A nanobody on a transglycosylase SLT domain: what each replacement does at the interface

The surface covered here is mostly helical, with a greasy, aromatic centre and charged and polar residues around it. It belongs to a transglycosylase SLT domain-containing protein, a family whose best-known members cut bacterial cell-wall peptidoglycan. The binder is a nanobody, numbered sequentially along the chain. All structures and outcomes here are computed by a structure prediction model; no experiment has tested them.

Target sequence: MITWKAFILALIMQESGGNDRAIGDNGASHGPLQIQEACLIDANQWRKANGLSQFKFPDDCYDRNKSEAILIAYLHRYATEERLGRVPTIEDYARIWNGGPNGYKKQATVKYWSKLEKRLRVK
Starting binder sequence: QVQLQESGGGLVQAGGSLRLSCAASGRSIKNYDMGWFRKAPGKEREFVAAIDSLIGGTYYADSVKGRFAFSRDNAKNTVYLQMNSLKPEDTAVYYCVASLEPSIDYYLEESYSYWGQGTQVTVSS

In silico complex, binder last:
Amino acid sequence: MITWKAFILALIMQESGGNDRAIGDNGASHGPLQIQEACLIDANQWRKANGLSQFKFPDDCYDRNKSEAILIAYLHRYATEERLGRVPTIEDYARIWNGGPNGYKKQATVKYWSKLEKRLRVK
Amino acid sequence: QVQLQESGGGLVQAGGSLRLSCAASGRSIKNYDMGWFRKAPGKEREFVAAIDSLIGGTYYADSVKGRFAFSRDNAKNTVYLQMNSLKPEDTAVYYCVASLEPSIDYYLEESYSYWGQGTQVTVSS
């Protein structure tokens, strides 16, 4: 059984190798989870709807705790039973993180999940 | 704001079971991480169990793992701690806790913004 802590740590390792100062994708991706501005905007909408503070791009993307909060907000927004027509799995979460709201059905996210699954040591 | 009320505490013999309930009001707990902490006489308050709001993952202190089970019922806006095989060292005031702000440090008191008043569990030998 995969814990939420194990999942987030695996994502961090896959995205940045644990480097909280990482910058990728020609400067578009920031921090341990390689957050782009569109992702933060989406996460802030969920956070605003729930009365939570808003984060600023890109500086807050380098804070590990805030990056984790951004990830969770993004998944609450898009990885829902209503959108998917079924209970989301850890695979769905990973593929949505990688490929956006429809990532769970994009062929391009399959390899991303395969690599992450090996990090999680799922058997 | 969410308000938490624990119930189900009491006196039980060693080896017995109790089920604690934590009823939330004011807001739905659907998106809240929930937890239980306990305070025994002469000891610091300690983490017991947590359940996250996204994947439903459950986490337990080593001292209770395999004996306690944490569950969430969003329809009733309530969480439960099933405590089996109780020991005298489980005697404590048990606090239900909640946070909407996510944290992977589920075992830390500062991860939780909302606290119930506590319910006493006493396990006799």

On the target, W4, I8, I72, I90 and Y93 supply much of the greasy surface, while K5, R47, E68 and H76 add charge and polarity. In the starting binder, CDR2 residues L54 and I55 pack against W4 and Y93, S53 hydrogen-bonds to H76, and the Y59 side chain hydrogen-bonds to the backbone of W4. In CDR3, L100 rests on N50 and L52, E101 forms a salt bridge with R47, P102 meets A69 and I72, and I104 covers K5, I8 and E68. CDR1 contributes N31, against W46 and H76.

1. When I104S is introduced into the best design so far, predicted binding to the target is left essentially unchanged. Residue 104 is in CDR3. Isoleucine there lies against K5, I8 and E68 of the target; serine keeps only K5. Perhaps the lost greasy contact matters little because two of those three neighbours are charged. The replacement is not carried forward.

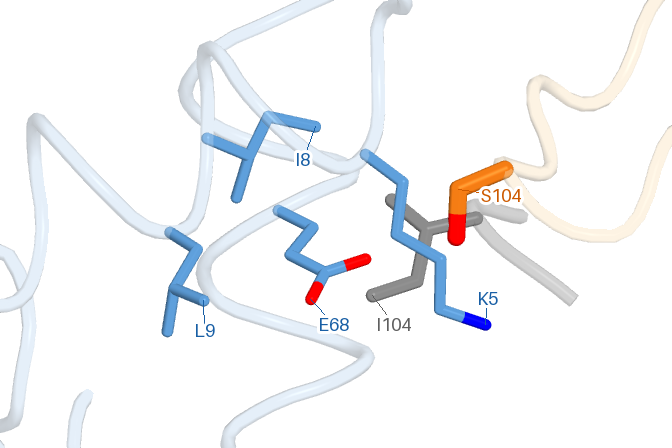
Close-up of I104S, with the old side chain gray, the new one orange and target residues K5, I8, L9 and E68 blue. In every panel, a dashed line is a polar contact in that particular model; the discussion ignores those that don't recur across predictions.

2. S53P, Y59T and E101L, introduced together, leave the binder's predicted hold on the target looser than in the best design so far. The model finds no reliable placement for the new side chains. At stake are the S53 hydrogen bond to H76, the Y59 packing on T3 and hydrogen bond to the W4 backbone, and the E101 salt bridge with R47. Leucine cannot form that salt bridge, but with three changes at once the blame cannot be divided. The starting design stays in place.

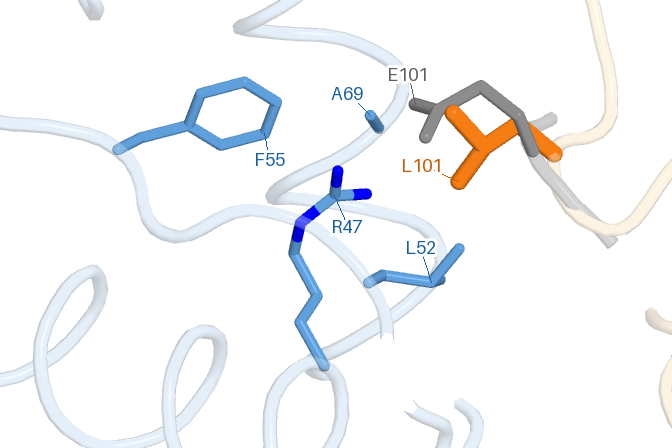
Close-up of E101L, the variant laid onto the earlier design's pose, with target residues R47, L52, F55 and A69.

3. Y106R on the binder: predicted binding is down versus the best design so far. Y106 is a CDR3 residue with no steady contact to the target, and the arginine variant has no dependable pose. The contacts therefore do not explain the loss; they show only that a residue away from the interface can still matter to the prediction. Tyrosine stays.

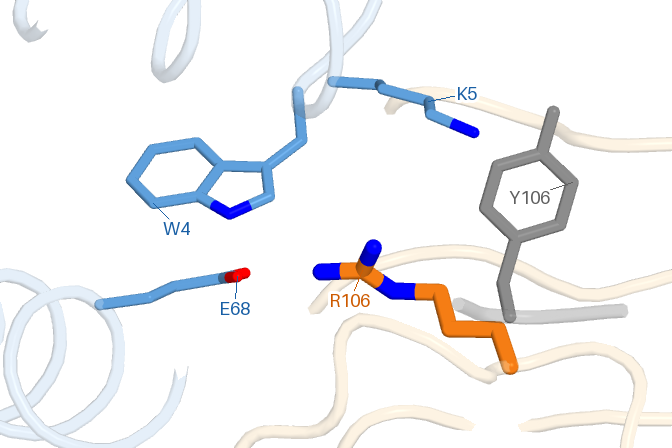
Close-up of Y106R, with target residues W4, K5 and E68.

4. In terms of predicted binding, the combination of I55L, P102T and L108R is an improvement over the best design so far. In CDR2, L55 keeps the contacts with W4, I90 and Y93 and adds F7. In CDR3, T102 gives up the proline's packing on A69 and I72, while residue 108 has no steady target contact before or after. The extra greasy contact at 55 may help, but this variant cannot isolate it. All three replacements are carried forward.

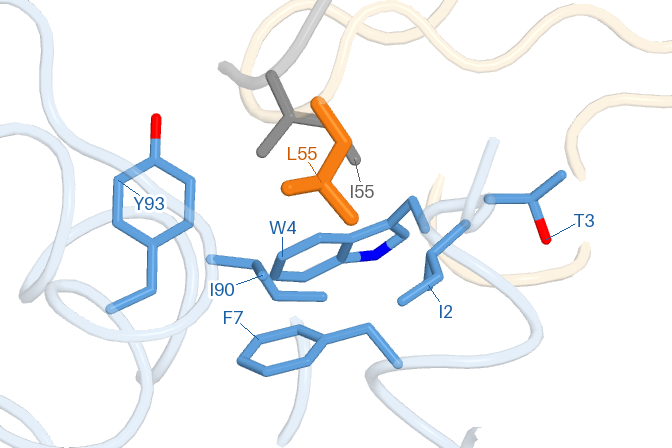
Close-up of I55L, with target residues I2, T3, W4, F7, I90 and Y93.

5. Predicted engagement of the target by the L54I variant wanes sharply. L54, in CDR2, packs on W4, I72, L75, H76 and Y93, and its backbone hydrogen-bonds to Y93. With isoleucine the model no longer gives a trustworthy pose. The two side chains are equally greasy and the same size, so the likely difference is shape: isoleucine branches closer to the backbone. L54 is kept.

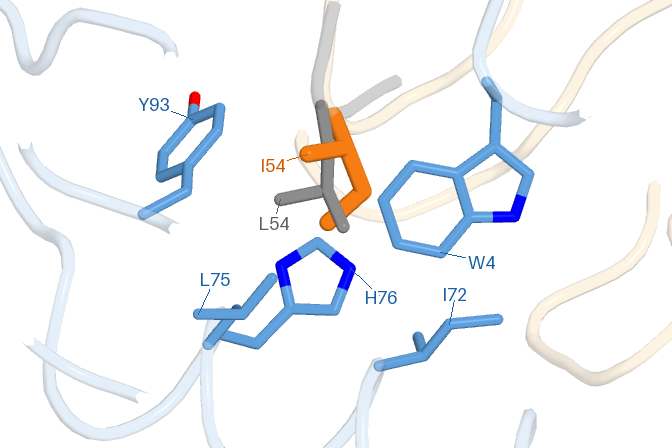
Close-up of L54I, with target residues W4, I72, L75, H76 and Y93.

6. Consequence of G56N: strengthened binding, by prediction. G56 sits in CDR2 and only grazes M1 of the target; N56 makes no steady contact at all. Nothing at the interface accounts for the gain, so any explanation would be a guess. N56 is carried forward.

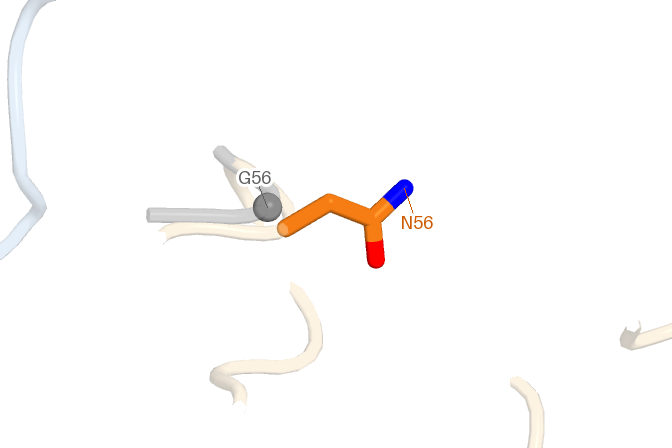
Close-up of G56N, where no target residue is close enough to be drawn.

7. When T102I is introduced into the best design so far, predicted binding to the target is weakened. T102, in CDR3, lightly touches I72. Isoleucine reaches W4, E68 and I72, but only lightly, and the packing of the binder's D52 on W4 disappears. More greasy surface here apparently does not amount to a firm contact. T102 remains.

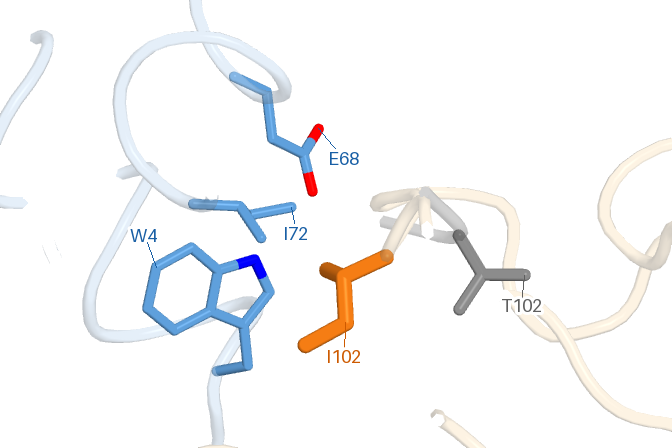
Close-up of T102I, with target residues W4, E68 and I72.

8. I104S, now made in the improved background, leaves the binder's predicted hold on the target tighter than in the best design so far. Here I104 packs on K5 and its backbone hydrogen-bonds to E68. S104 keeps the backbone bond and adds one from its side chain to E68, giving up K5. The D52 packing on W4 is lost as well, yet the prediction still improves. A small polar side chain plausibly suits the acidic E68 better than a greasy one. S104 is carried forward.

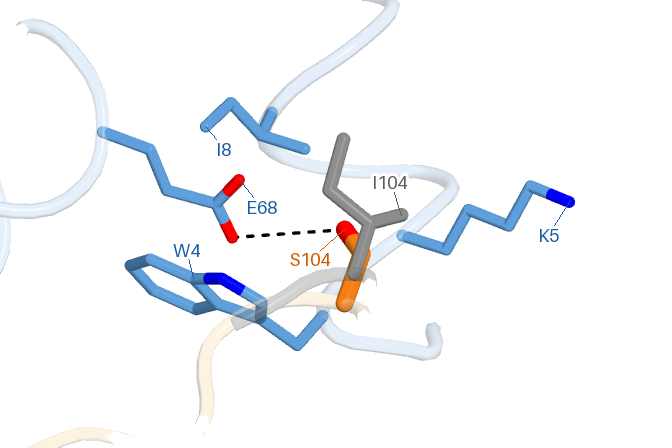
Close-up of I104S in the later background, with target residues W4, K5, I8 and E68.

9. L55I on the binder: predicted binding is down versus the best design so far. In CDR2, L55 packs on W4, I90 and Y93; isoleucine holds W4 and Y93, gains T3 and loses I90. Greasiness is nearly unchanged, so the shape of the side chain is again the likelier cause. L55 stays.

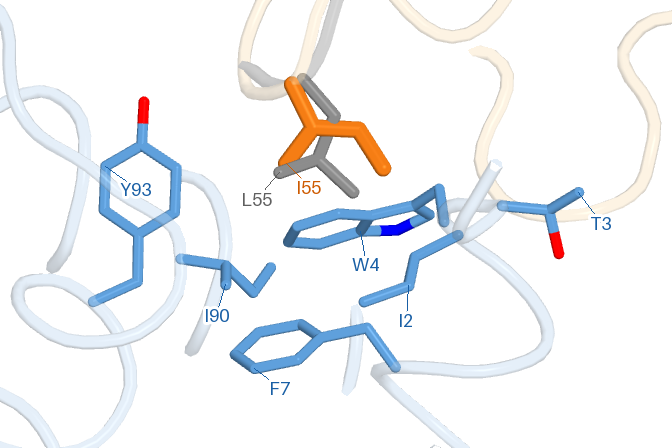
Close-up of L55I, with target residues I2, T3, W4, F7, I90 and Y93.

10. In terms of predicted binding, N31Y, S53H and S104N together are a large step backward from the best design so far. Y31, in CDR1, still packs on H76 but loses both hydrogen bonds to it, one from the backbone and one from the side chain. H53 keeps its hydrogen bond to H76 and adds packing. N104 gives up both bonds to E68 and only brushes K5. L54 also loses L75 and H76, and L100 loses W46. The lost hydrogen bonds probably contribute, though no single replacement can be blamed. None is kept.

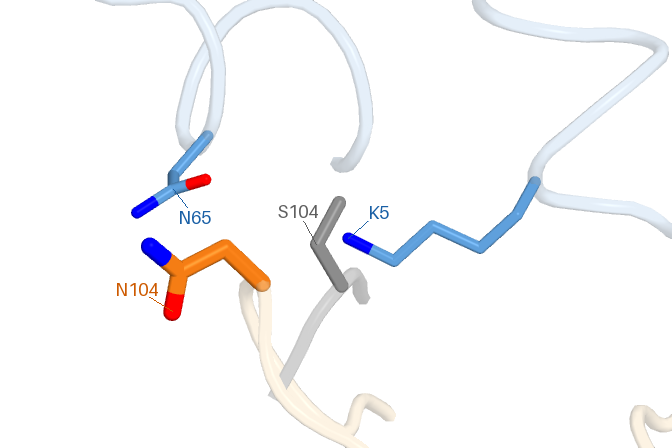
Close-up of S104N, the old binder laid onto the new pose, with target residues K5 and N65.

11. Predicted engagement of the target by the L54I variant, retried in the current background, wanes. This time the pose is retained: I54 still packs on W4, I72, L75 and Y93, and its backbone bond to Y93 survives. Only the contact with H76 is gone. The difference again appears to lie in fit rather than greasiness. Leucine stays at 54.

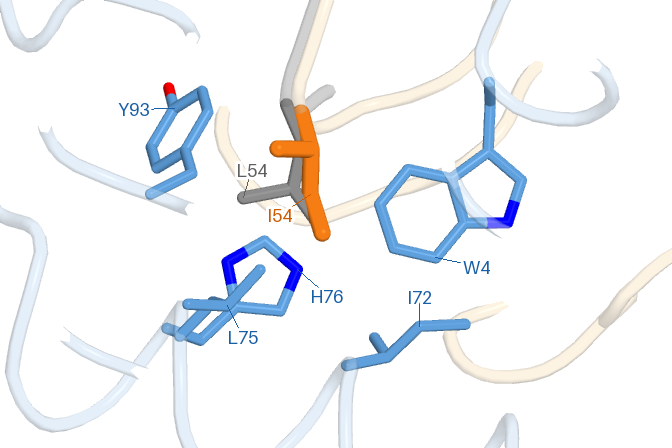
Close-up of L54I in the later background, with target residues W4, I72, L75, H76 and Y93.

12. Consequence of L55S: much weaker binding, by prediction. L55 packs on W4, I90 and Y93, and with serine the model offers no pose worth trusting. Serine is small and polar, so it probably cannot fill the space leucine occupies among these greasy and aromatic target residues. L55 is retained.

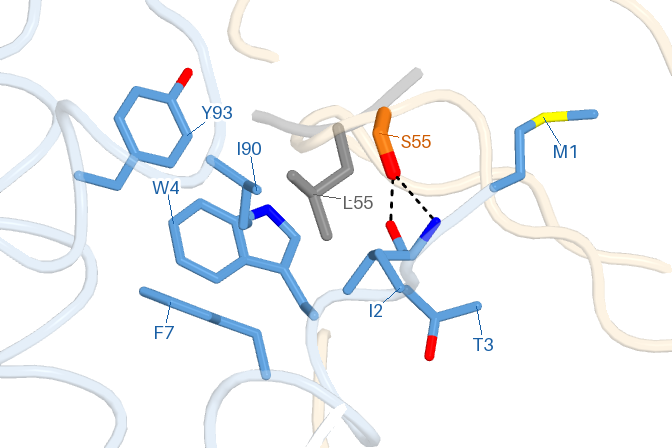
Close-up of L55S, with target residues M1, I2, T3, W4, F7, I90 and Y93.

13. When E101L is introduced alone into the best design so far, predicted binding to the target is greatly weakened. E101, in CDR3, forms a salt bridge with R47. L101 packs on I72 instead, while the N31 backbone bond to H76 and the L100 packing on W46 also vanish. The simplest inference is that a greasy contact does not repay the loss of paired opposite charges. E101 stays.

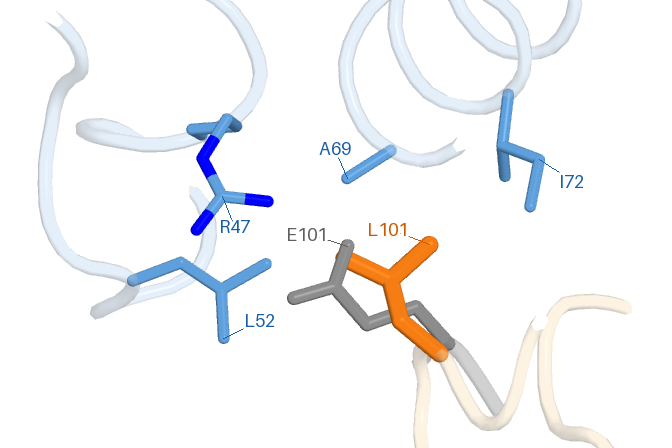
Close-up of E101L, with target residues R47, L52, A69 and I72.

14. N56R leaves the binder's predicted hold on the target tighter than in the best design so far. N56, in CDR2, has no steady target contact; R56 reaches V87, P88 and Y93, though only lightly. E101 also gains packing on L52. The longer side chain may help by reaching this edge, but such light contacts make a thin explanation. R56 is carried forward.

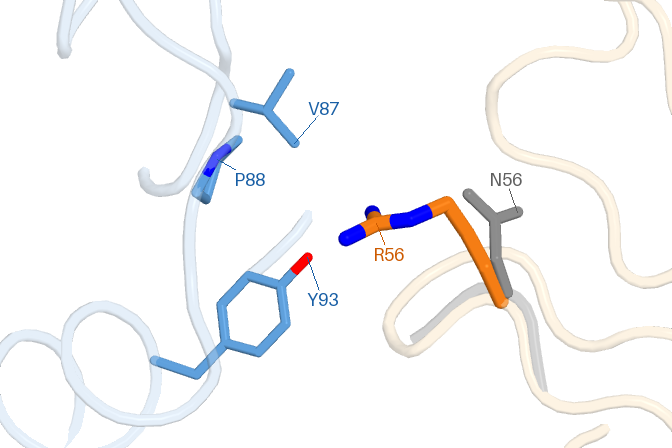
Close-up of N56R, with target residues V87, P88 and Y93.

15. S104M on the binder: predicted binding is far down versus the best design so far. M104 packs on K5 but loses both hydrogen bonds to E68. Neighbouring S103 picks up a bond to E68 while losing its packing on W4, and the S53 bond to H76 and E101 packing on L52 also go. A greasy methionine cannot replace serine's side-chain bond to an acidic residue, which probably contributes. S104 stays.

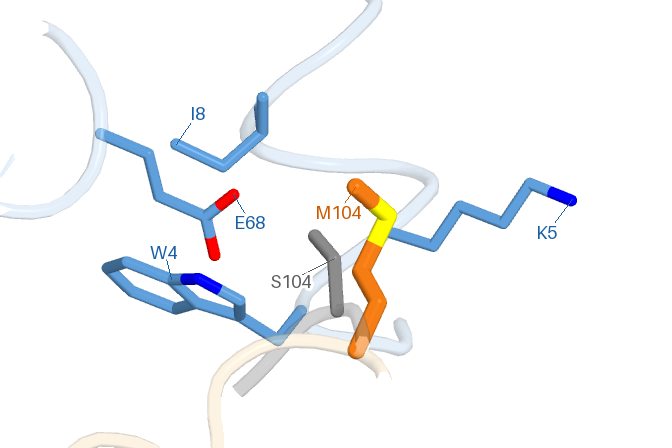
Close-up of S104M, with target residues W4, K5, I8 and E68.

16. In terms of predicted binding, R27Y is a large step backward from the best design so far. R27, in CDR1, hydrogen-bonds to N50 of the target. Y27 makes no steady contact, and S103 loses its packing on W4. Losing the polar link to N50 is the likeliest local cause. R27 is kept.

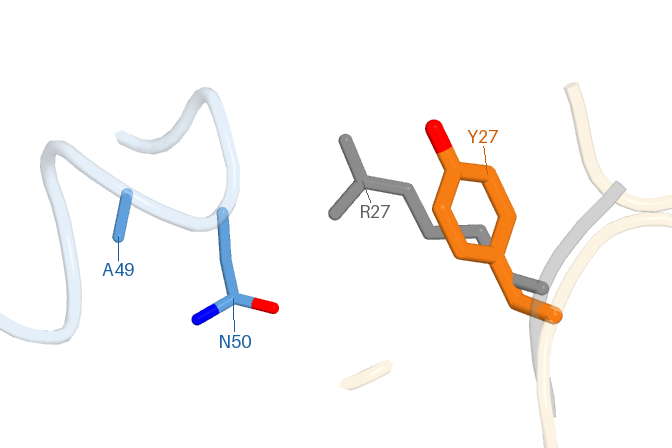
Close-up of R27Y, with target residues A49 and N50.

17. Predicted engagement of the target by the S103D variant wanes severely. S103, in CDR3, packs on W4. D103 instead places a negative charge near E68, also negative, and the Y59 bond to the W4 backbone and E101 packing on L52 are lost. Repulsion between like charges is a reasonable inference. S103 stays.

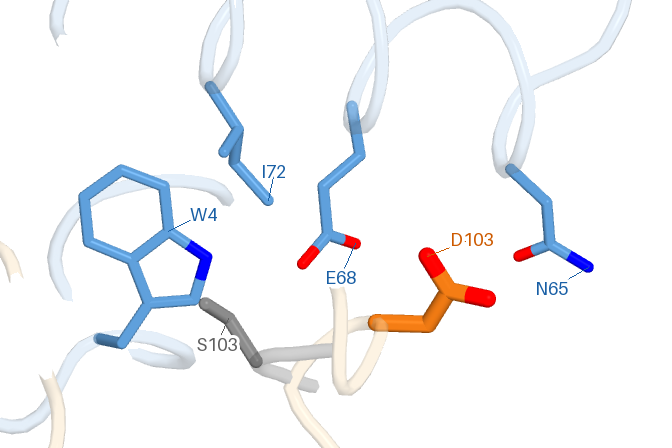
Close-up of S103D, with target residues W4, N65, E68 and I72.

The best design overall is therefore the one reached with N56R. It carries I55L, G56R, P102T, I104S and L108R relative to the start, is predicted to bind far better, and has a confidently modelled interface.

Final binder sequence: QVQLQESGGGLVQAGGSLRLSCAASGRSIKNYDMGWFRKAPGKEREFVAAIDSLLRGTYYADSVKGRFAFSRDNAKNTVYLQMNSLKPEDTAVYYCVASLETSSDYYREESYSYWGQGTQVTVSS

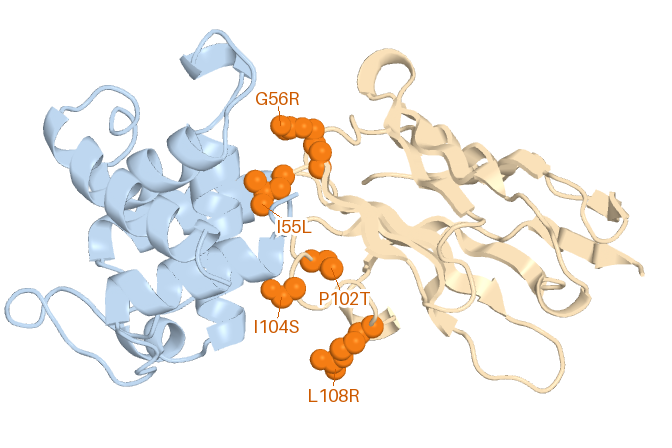
The whole final complex, with the target pale blue, the binder pale orange and the side chains that differ from the start shown as orange spheres.

What the predictions favor on this target is a greasy CDR2 centre framed by well-placed polar and charged contacts. Binder positions 54 and 55 face W4, I90, Y93 and their neighbours, and both favor leucine: isoleucine is predicted to be worse at each, and serine at 55 much worse. Position 101 needs a negative charge for R47, and position 27 favors arginine, which bonds to N50. Near E68, position 104 favors serine; methionine is predicted to be much worse, while isoleucine looked equivalent in the starting background and worse later. Position 103 should avoid a negative charge. At 56, asparagine improves on glycine and arginine on asparagine, for reasons the contacts only partly show. Threonine is favored over isoleucine at 102, but the separate effects of P102T and L108R remain unknown. N31, S53 and Y59 make sensible polar contacts, yet they were changed only in groups, so keeping them is prudent rather than proven. The broad lesson is to match side-chain shape in the greasy centre, pair opposite charges, and not expect added greasy surface to make up for a lost polar contact.